Student: The target is the LexA repressor from Pseudomonadota: MLRITTRQQEILEFIRNALENFGAPPTRAEIATAFGFASHNAAEEHLRALARKGLITLEPGSARGIRLVEQLGLPLIGSVADRQCRRR

The starting binder is this nanobody: EVQLVESGGGQVETGGSLRLSCQASGSVSSILVMAWFRQRPGKEREFVATILIRSGSATYGSSVKGRFTISRDNAKSTVYLQMNSLKPEDTAVYYCYAYSEGGESWGQGTQVTVSS

Structure prediction before any mutation:
Amino acid sequence: MLRITTRQQEILEFIRNALENFGAPPTRAEIATAFGFASHNAAEEHLRALARKGLITLEPGSARGIRLVEQLGLPLIGSVADRQCRRR
Amino acid sequence: EVQLVESGGGQVETGGSLRLSCQASGSVSSILVMAWFRQRPGKEREFVATILIRSGSATYGSSVKGRFTISRDNAKSTVYLQMNSLKPEDTAVYYCYAYSEGGESWGQGTQVTVSS
Repeated sequence: MLRITTRQQEILEFIRNALENFGAPPTRAEIATAFGFASHNAAEEHLRALARKGLITLEPGSARGIRLVEQLGLPLIGSVADRQCRRR
Repeated sequence: EVQLVESGGGQVETGGSLRLSCQASGSVSSILVMAWFRQRPGKEREFVATILIRSGSATYGSSVKGRFTISRDNAKSTVYLQMNSLKPEDTAVYYCYAYSEGGESWGQGTQVTVSS
């Protein structure tokens, strides 16, 4: 069973609900505001931690480039996820 | 679109308590997060507390943790900020925030003044 912090669970819940209900993830800036992170960089650090745990993928340079691994239907293997983003 | 109206601001003595309310209207079923921010005179807007509307999970800024409590009443589309043990440094305009379909929404703010 993958262990995640309460903060990580909350961020995942926010992203999942935005994708499921609106069809688009929040931006990194919107996550920073919603969770009171001091900066976009602080929000990015939390997102990279989730990506390292294989829970999301992050598209470099995209404001809304957050995807849930469960919605991709693929096992996350680091750099493969980055190359897959180009198909969009 | 979501509109936010804050209420409950006012003047209170140091050590006192005050409860702020933020009522949402419009597309309220789409709201995922509500939060409170504040802006002290001459300062940038700072984070106070956030609550995930569906789970009720809450997060607090370090300067208010243990003194303030954010809560929700989903039936009334309202969130509250219970402020206890108030200090003069809590004097600020308090703003309500929501994230919903269409993005971010902000209220007009309500003044809280804590006298020494």

Where do they meet?

Tutor: On a mostly helical surface. The target offers hydrophobic F14, A18, F22, A34 and F35, polar N17, N21 and T33, and acidic E10, E13, E20 and E30. All three CDR loops of the nanobody take part, along with some framework. Numbering is sequential along each chain, with no antibody scheme. Every structure and binding effect here is a prediction, not an experimental finding.

Student: The first step is V33A+Y99F+E101R, in CDR1 and CDR3. What happens?

Tutor: It is predicted to be tolerated, with no real gain, so the start remains the incumbent, our best design so far. Binder A33 still touches target F14. Lacking tyrosine's hydroxyl, F99 gives up a hydrogen bond to target E30 but adds contact with F22, while R101 bonds to the backbone of target N21. Gains and losses may cancel.

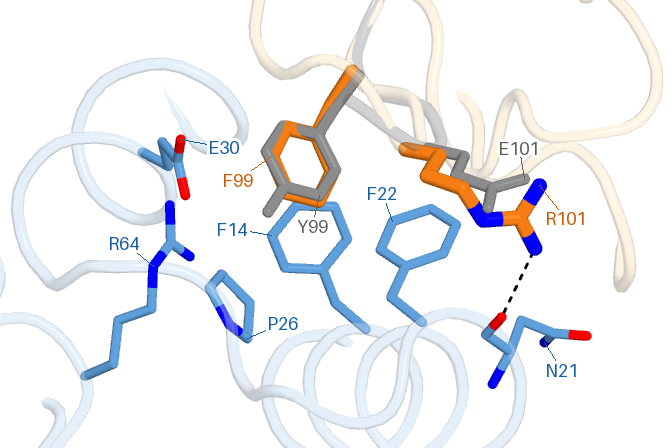
Y99F and E101R near target F14, N21, F22 and E30, with old side chains gray, new ones orange and target residues blue. These views use one predicted model apiece and draw its polar contacts as dashes; the text counts only contacts that most of the models share.

Student: What about L52Y+R54A+E104D?

Tutor: This is predicted to be severely damaging. In CDR2, L52 normally rests against target E10, E13 and F35, and R54 grazes the same helix as E13. In CDR3, E104 meets target E30. The variant has no reliable placement, so contacts cannot identify the culprit.

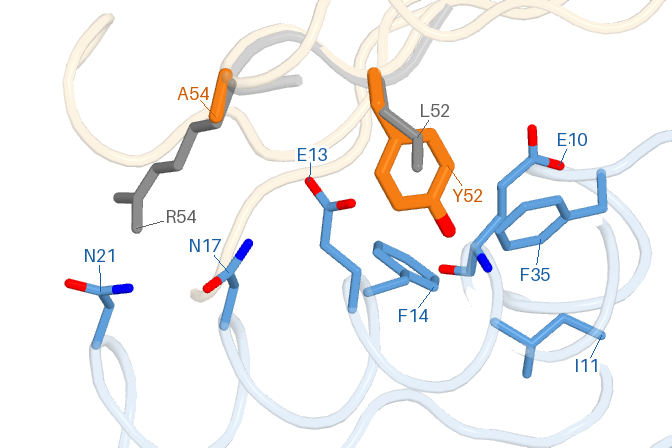
L52Y and R54A, overlaid on the earlier pose, near target E10, E13, N17 and F35.

Student: And L32V+Y99F+E101R?

Tutor: That combination is predicted to be advantageous and becomes the incumbent. The smaller V32 keeps leucine's contacts with target F14, N17, A18 and F22, and the CDR3 changes behave as in the first step. Binder S30 gains a backbone hydrogen bond to target N21, and binder L52 trades target F35 for F14. Valine may let CDR1 settle better, though this step also differs from the first in keeping binder V33.

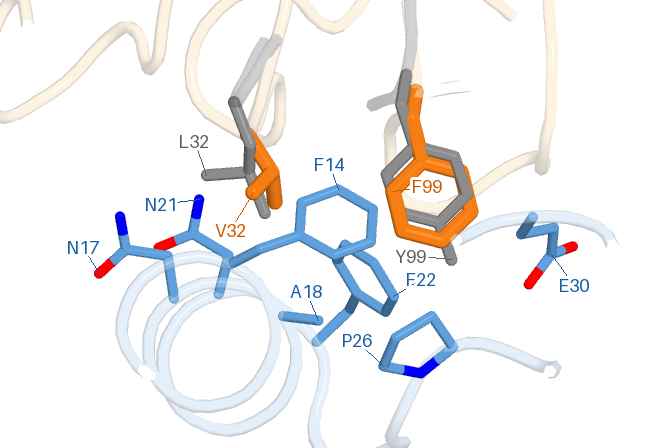
Y99F and L32V beside target F14, N17, A18, F22 and E30.

Student: From there, what does V32L+V33Q+L52Y do?

Tutor: It is predicted to be very damaging. The nanobody sits differently: its L32 leaves target N17, A18 and F22 for F35, its Q33 reaches F22, and its Y52 abandons E10 and E13 for P26 and E30. Three larger side chains around target F14 may not fit the earlier arrangement.

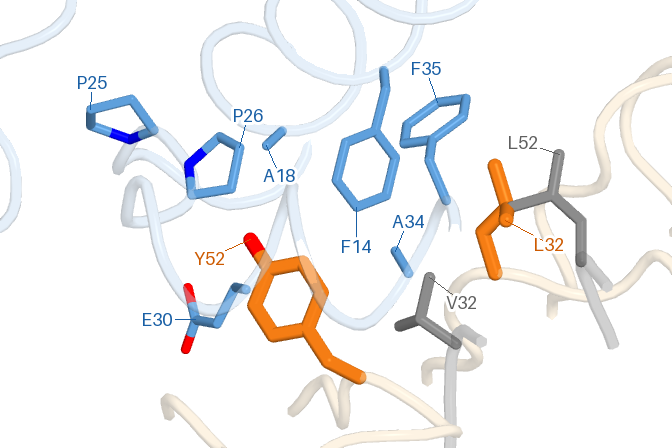
V32L and L52Y with target F14, P26, E30 and F35.

Student: How does A58P in CDR2 fare?

Tutor: Proline is predicted to be tolerated, leaving the incumbent in place. Either residue only skims target E10, and the backbone apparently accepts proline's restricted geometry.

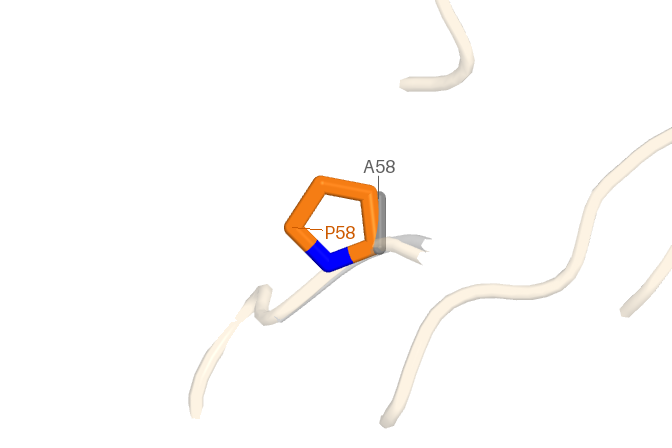
A58P, with no target residue near enough to draw.

Student: What about T50G+A58P+S100G?

Tutor: Together they are predicted to be advantageous, and all three carry forward. The contacts don't explain why. In CDR2, G50 loses threonine's hydrogen bond to the backbone of target A34, and binder T59 loses its bond to target E10. Binder P58 and CDR3's G100 remain peripheral. The glycines might relax the loops, but neither is tested alone.

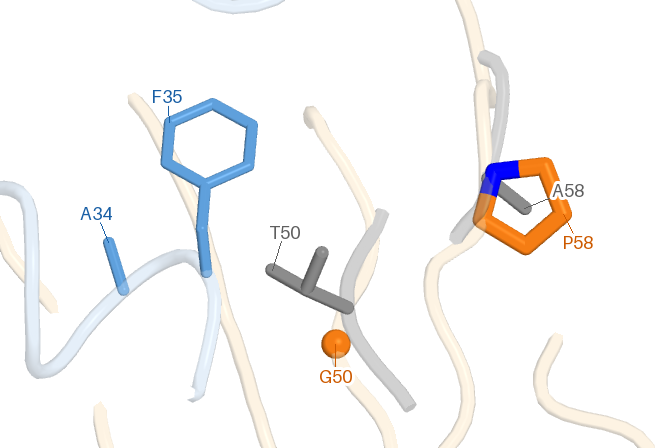
T50G and A58P with target A34 and F35.

Student: What does Y97K do in CDR3?

Tutor: The change is predicted to be highly damaging. Y97 lies against target T33, and with lysine no dependable complex emerges. A flexible, charged chain probably cannot replace the ring's broad packing surface, even near acidic residues.

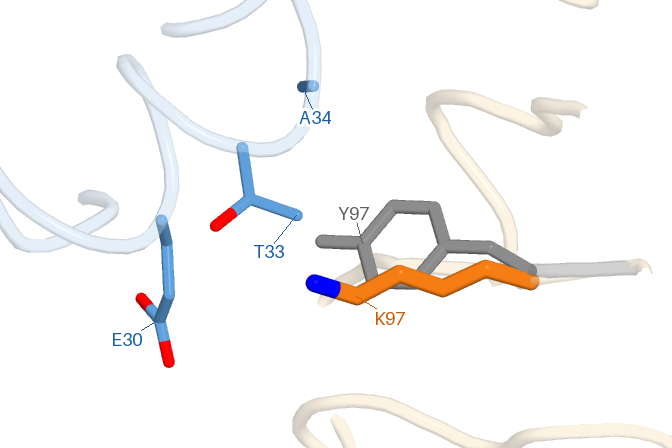
Y97K, superimposed on the earlier pose, beside target E30, T33 and A34.

Student: And S30Q+T59D+E104R?

Tutor: This step is predicted to be severely damaging. In the incumbent, S30 bonds to target N21, T59 sits near target E10, and E104 touches target E30. The variant's position is uncertain. Aspartate near E10 could be repelled, but the changes cannot be separated.

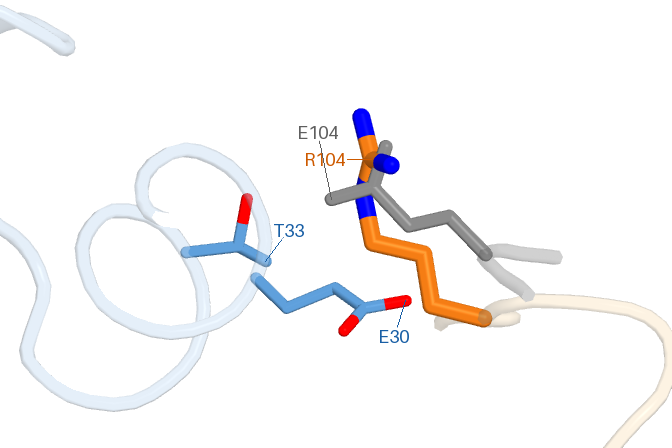
E104R near target E30 and T33.

Student: How about L52R+S55K+G100V?

Tutor: Those are predicted to be very damaging too. Binder L52 had nestled against target E10, E13 and F14, binder S55 had hydrogen-bonded to E13, and G100 had hardly reached target F22. No trustworthy pose replaces that arrangement. Positive charges look complementary here, but long side chains may lack room.

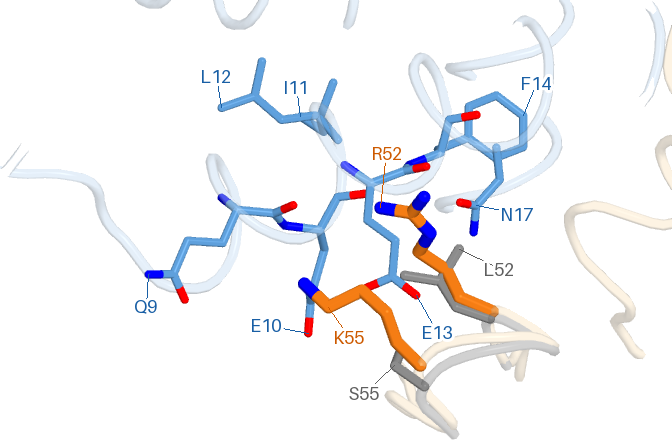
L52R and S55K, mapped onto the earlier pose, with target E10, E13 and F14.

Student: What happens with R54Y alone?

Tutor: It is predicted to be strongly damaging. By now, binder R54 hydrogen-bonds to target N17 and N21 and forms a salt bridge with E20. Tyrosine touches both asparagines and keeps the N21 bond, but loses the N17 bond and the charge pair. Binder S30 also loses its bond to N21. Arginine's charge and multiple hydrogen-bond donors seem well suited to this patch.

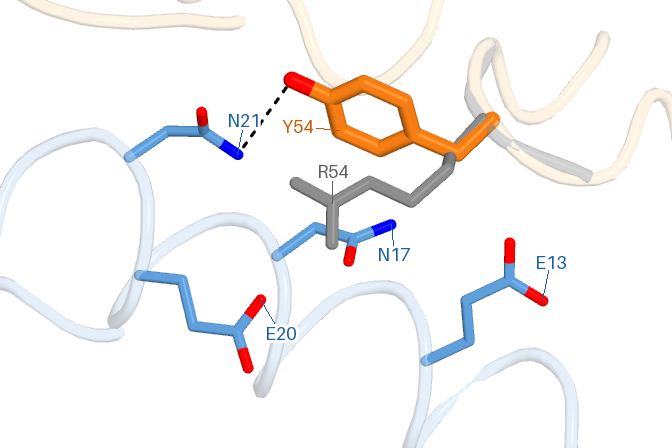
R54Y among target N17, E20 and N21.

Student: And R54P+F99Y+G100S?

Tutor: The set is predicted to be severely damaging. P54 forfeits arginine's hydrogen bonds and salt bridge, Y99 regains its bond to target E30, and S100 stays marginal. Given the previous step, losing arginine is a plausible cause, though it is not isolated here.

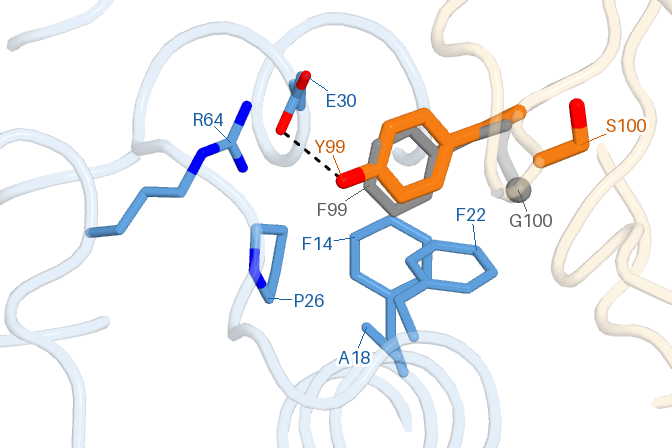
F99Y and G100S near target F14, F22, P26 and E30.

Student: What does V32I do?

Tutor: Isoleucine is predicted to be damaging, though less drastically. It keeps valine's contacts and adds target N21 and F22, yet binder S30 and R54 both lose hydrogen bonds to N21. One extra carbon may be enough to displace those neighbours.

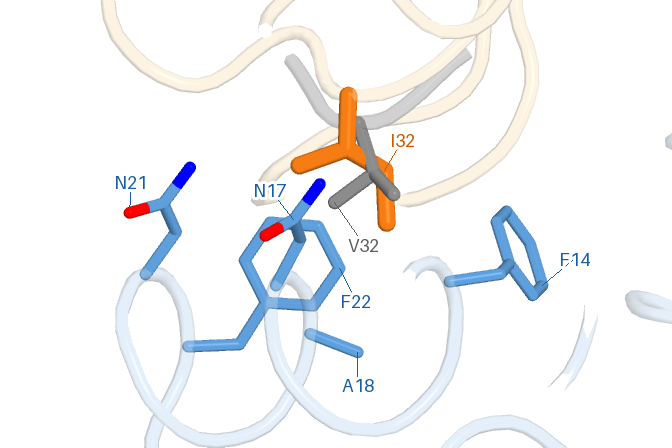
V32I against target F14, N17, A18, N21 and F22.

Student: And R101G?

Tutor: That is predicted to be tolerated, and the incumbent keeps R101. Glycine loses the bond to target N21's backbone and most contact with F22, which suggests these interactions contribute little overall.

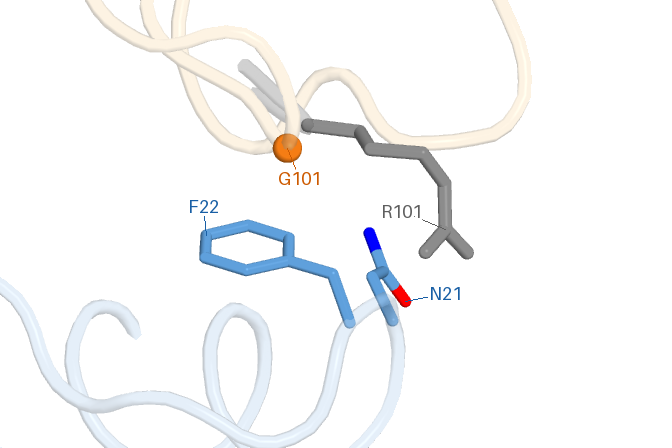
R101G beside target N21 and F22.

Student: What about S30K in CDR1?

Tutor: Lysine is predicted to be advantageous and joins the incumbent. It preserves the backbone hydrogen bond to target N21 and also lies against that residue. Binder F99 picks up target A18 as V32 releases it, and binder R54 loses its N21 bond. The added packing may explain the gain, since K30 shows no salt bridge.

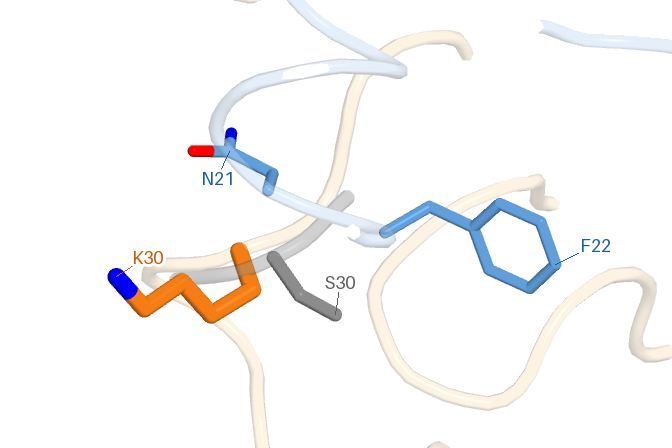
S30K next to target N21 and F22.

Student: How does V32L+S55R+F99Y compare?

Tutor: It is predicted to be highly damaging. R55 replaces serine's hydrogen bonds with salt bridges to target E10 and E13, L32 reaches target A18 and F22, and Y99 bonds to target E30. However, binder L52 loses target E13 and F14, and binder K30 exchanges its backbone bond to N21 for a different hydrogen bond. The larger residues may disturb the fit more than their new contacts repay.

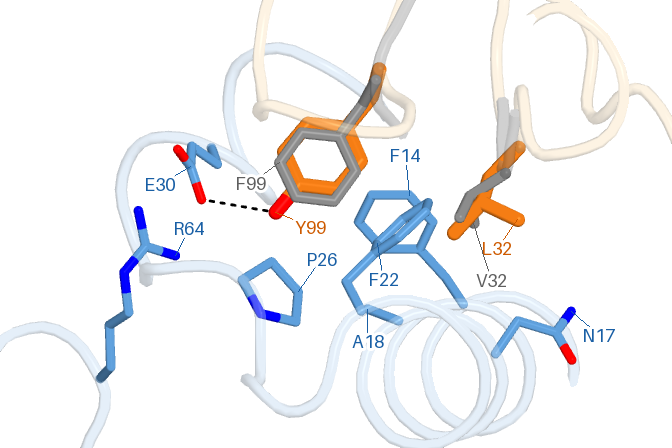
F99Y and V32L with target F14, A18, F22 and E30.

Student: And S55R+S57D+T59N, all in CDR2?

Tutor: These changes are predicted to be severely damaging. They remove the serines that hydrogen-bond to target E13 and E10, and alter the peripheral T59. The variant cannot be placed reliably, so crowding by R55 and repulsion between D57 and target E10 are only possibilities.

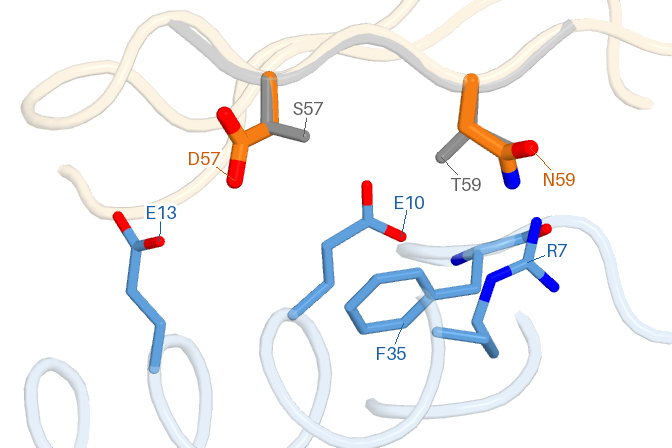
T59N and S57D, overlaid on the earlier pose, near target R7, E10, E13 and F35.

Student: Which design is best overall?

Tutor: The one carrying S30K+L32V+T50G+A58P+Y99F+S100G+E101R, predicted to be far better than the start, with a confidently modelled interface: EVQLVESGGGQVETGGSLRLSCQASGSVSKIVVMAWFRQRPGKEREFVAGILIRSGSPTYGSSVKGRFTISRDNAKSTVYLQMNSLKPEDTAVYYCYAFGRGGESWGQGTQVTVSS

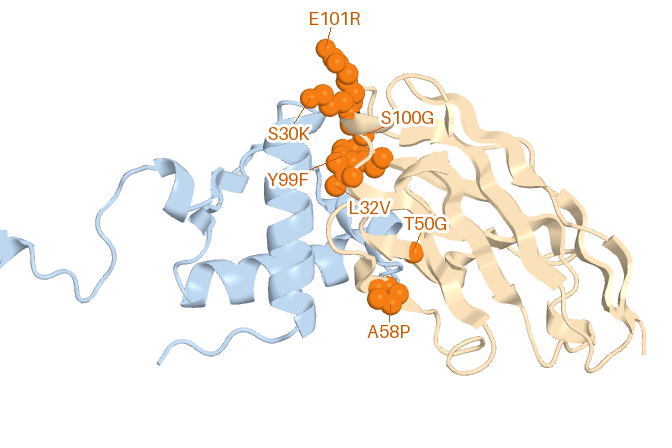
The final complex, with the target pale blue, the binder pale orange and side chains that differ from the start as orange spheres.

Student: So what does this target want from a binder?

Tutor: The predictions favor a closely fitted hydrophobic centre, with binder V32, V33, L52 and F99 surrounding target F14. Beside it, the binder's aromatic Y97 and framework F37 cover target T33, while framework F47 covers target F35 and G36.

Around that centre, they favor small hydrogen-bonding residues, binder S55 and S57, facing target E13 and E10. They also favor arginine at binder position 54 for target N17 and E20, and lysine at binder position 30 against target N21. Binder positions 58 and 101 appear more forgiving.

They argue against enlarging binder V32 or replacing R54 or Y97. Larger residues at binder positions 52 and 55 also look unfavorable, although they appear only in combinations. Despite the site's acidity, added positive charge is expected to help binding only where the side chain fits.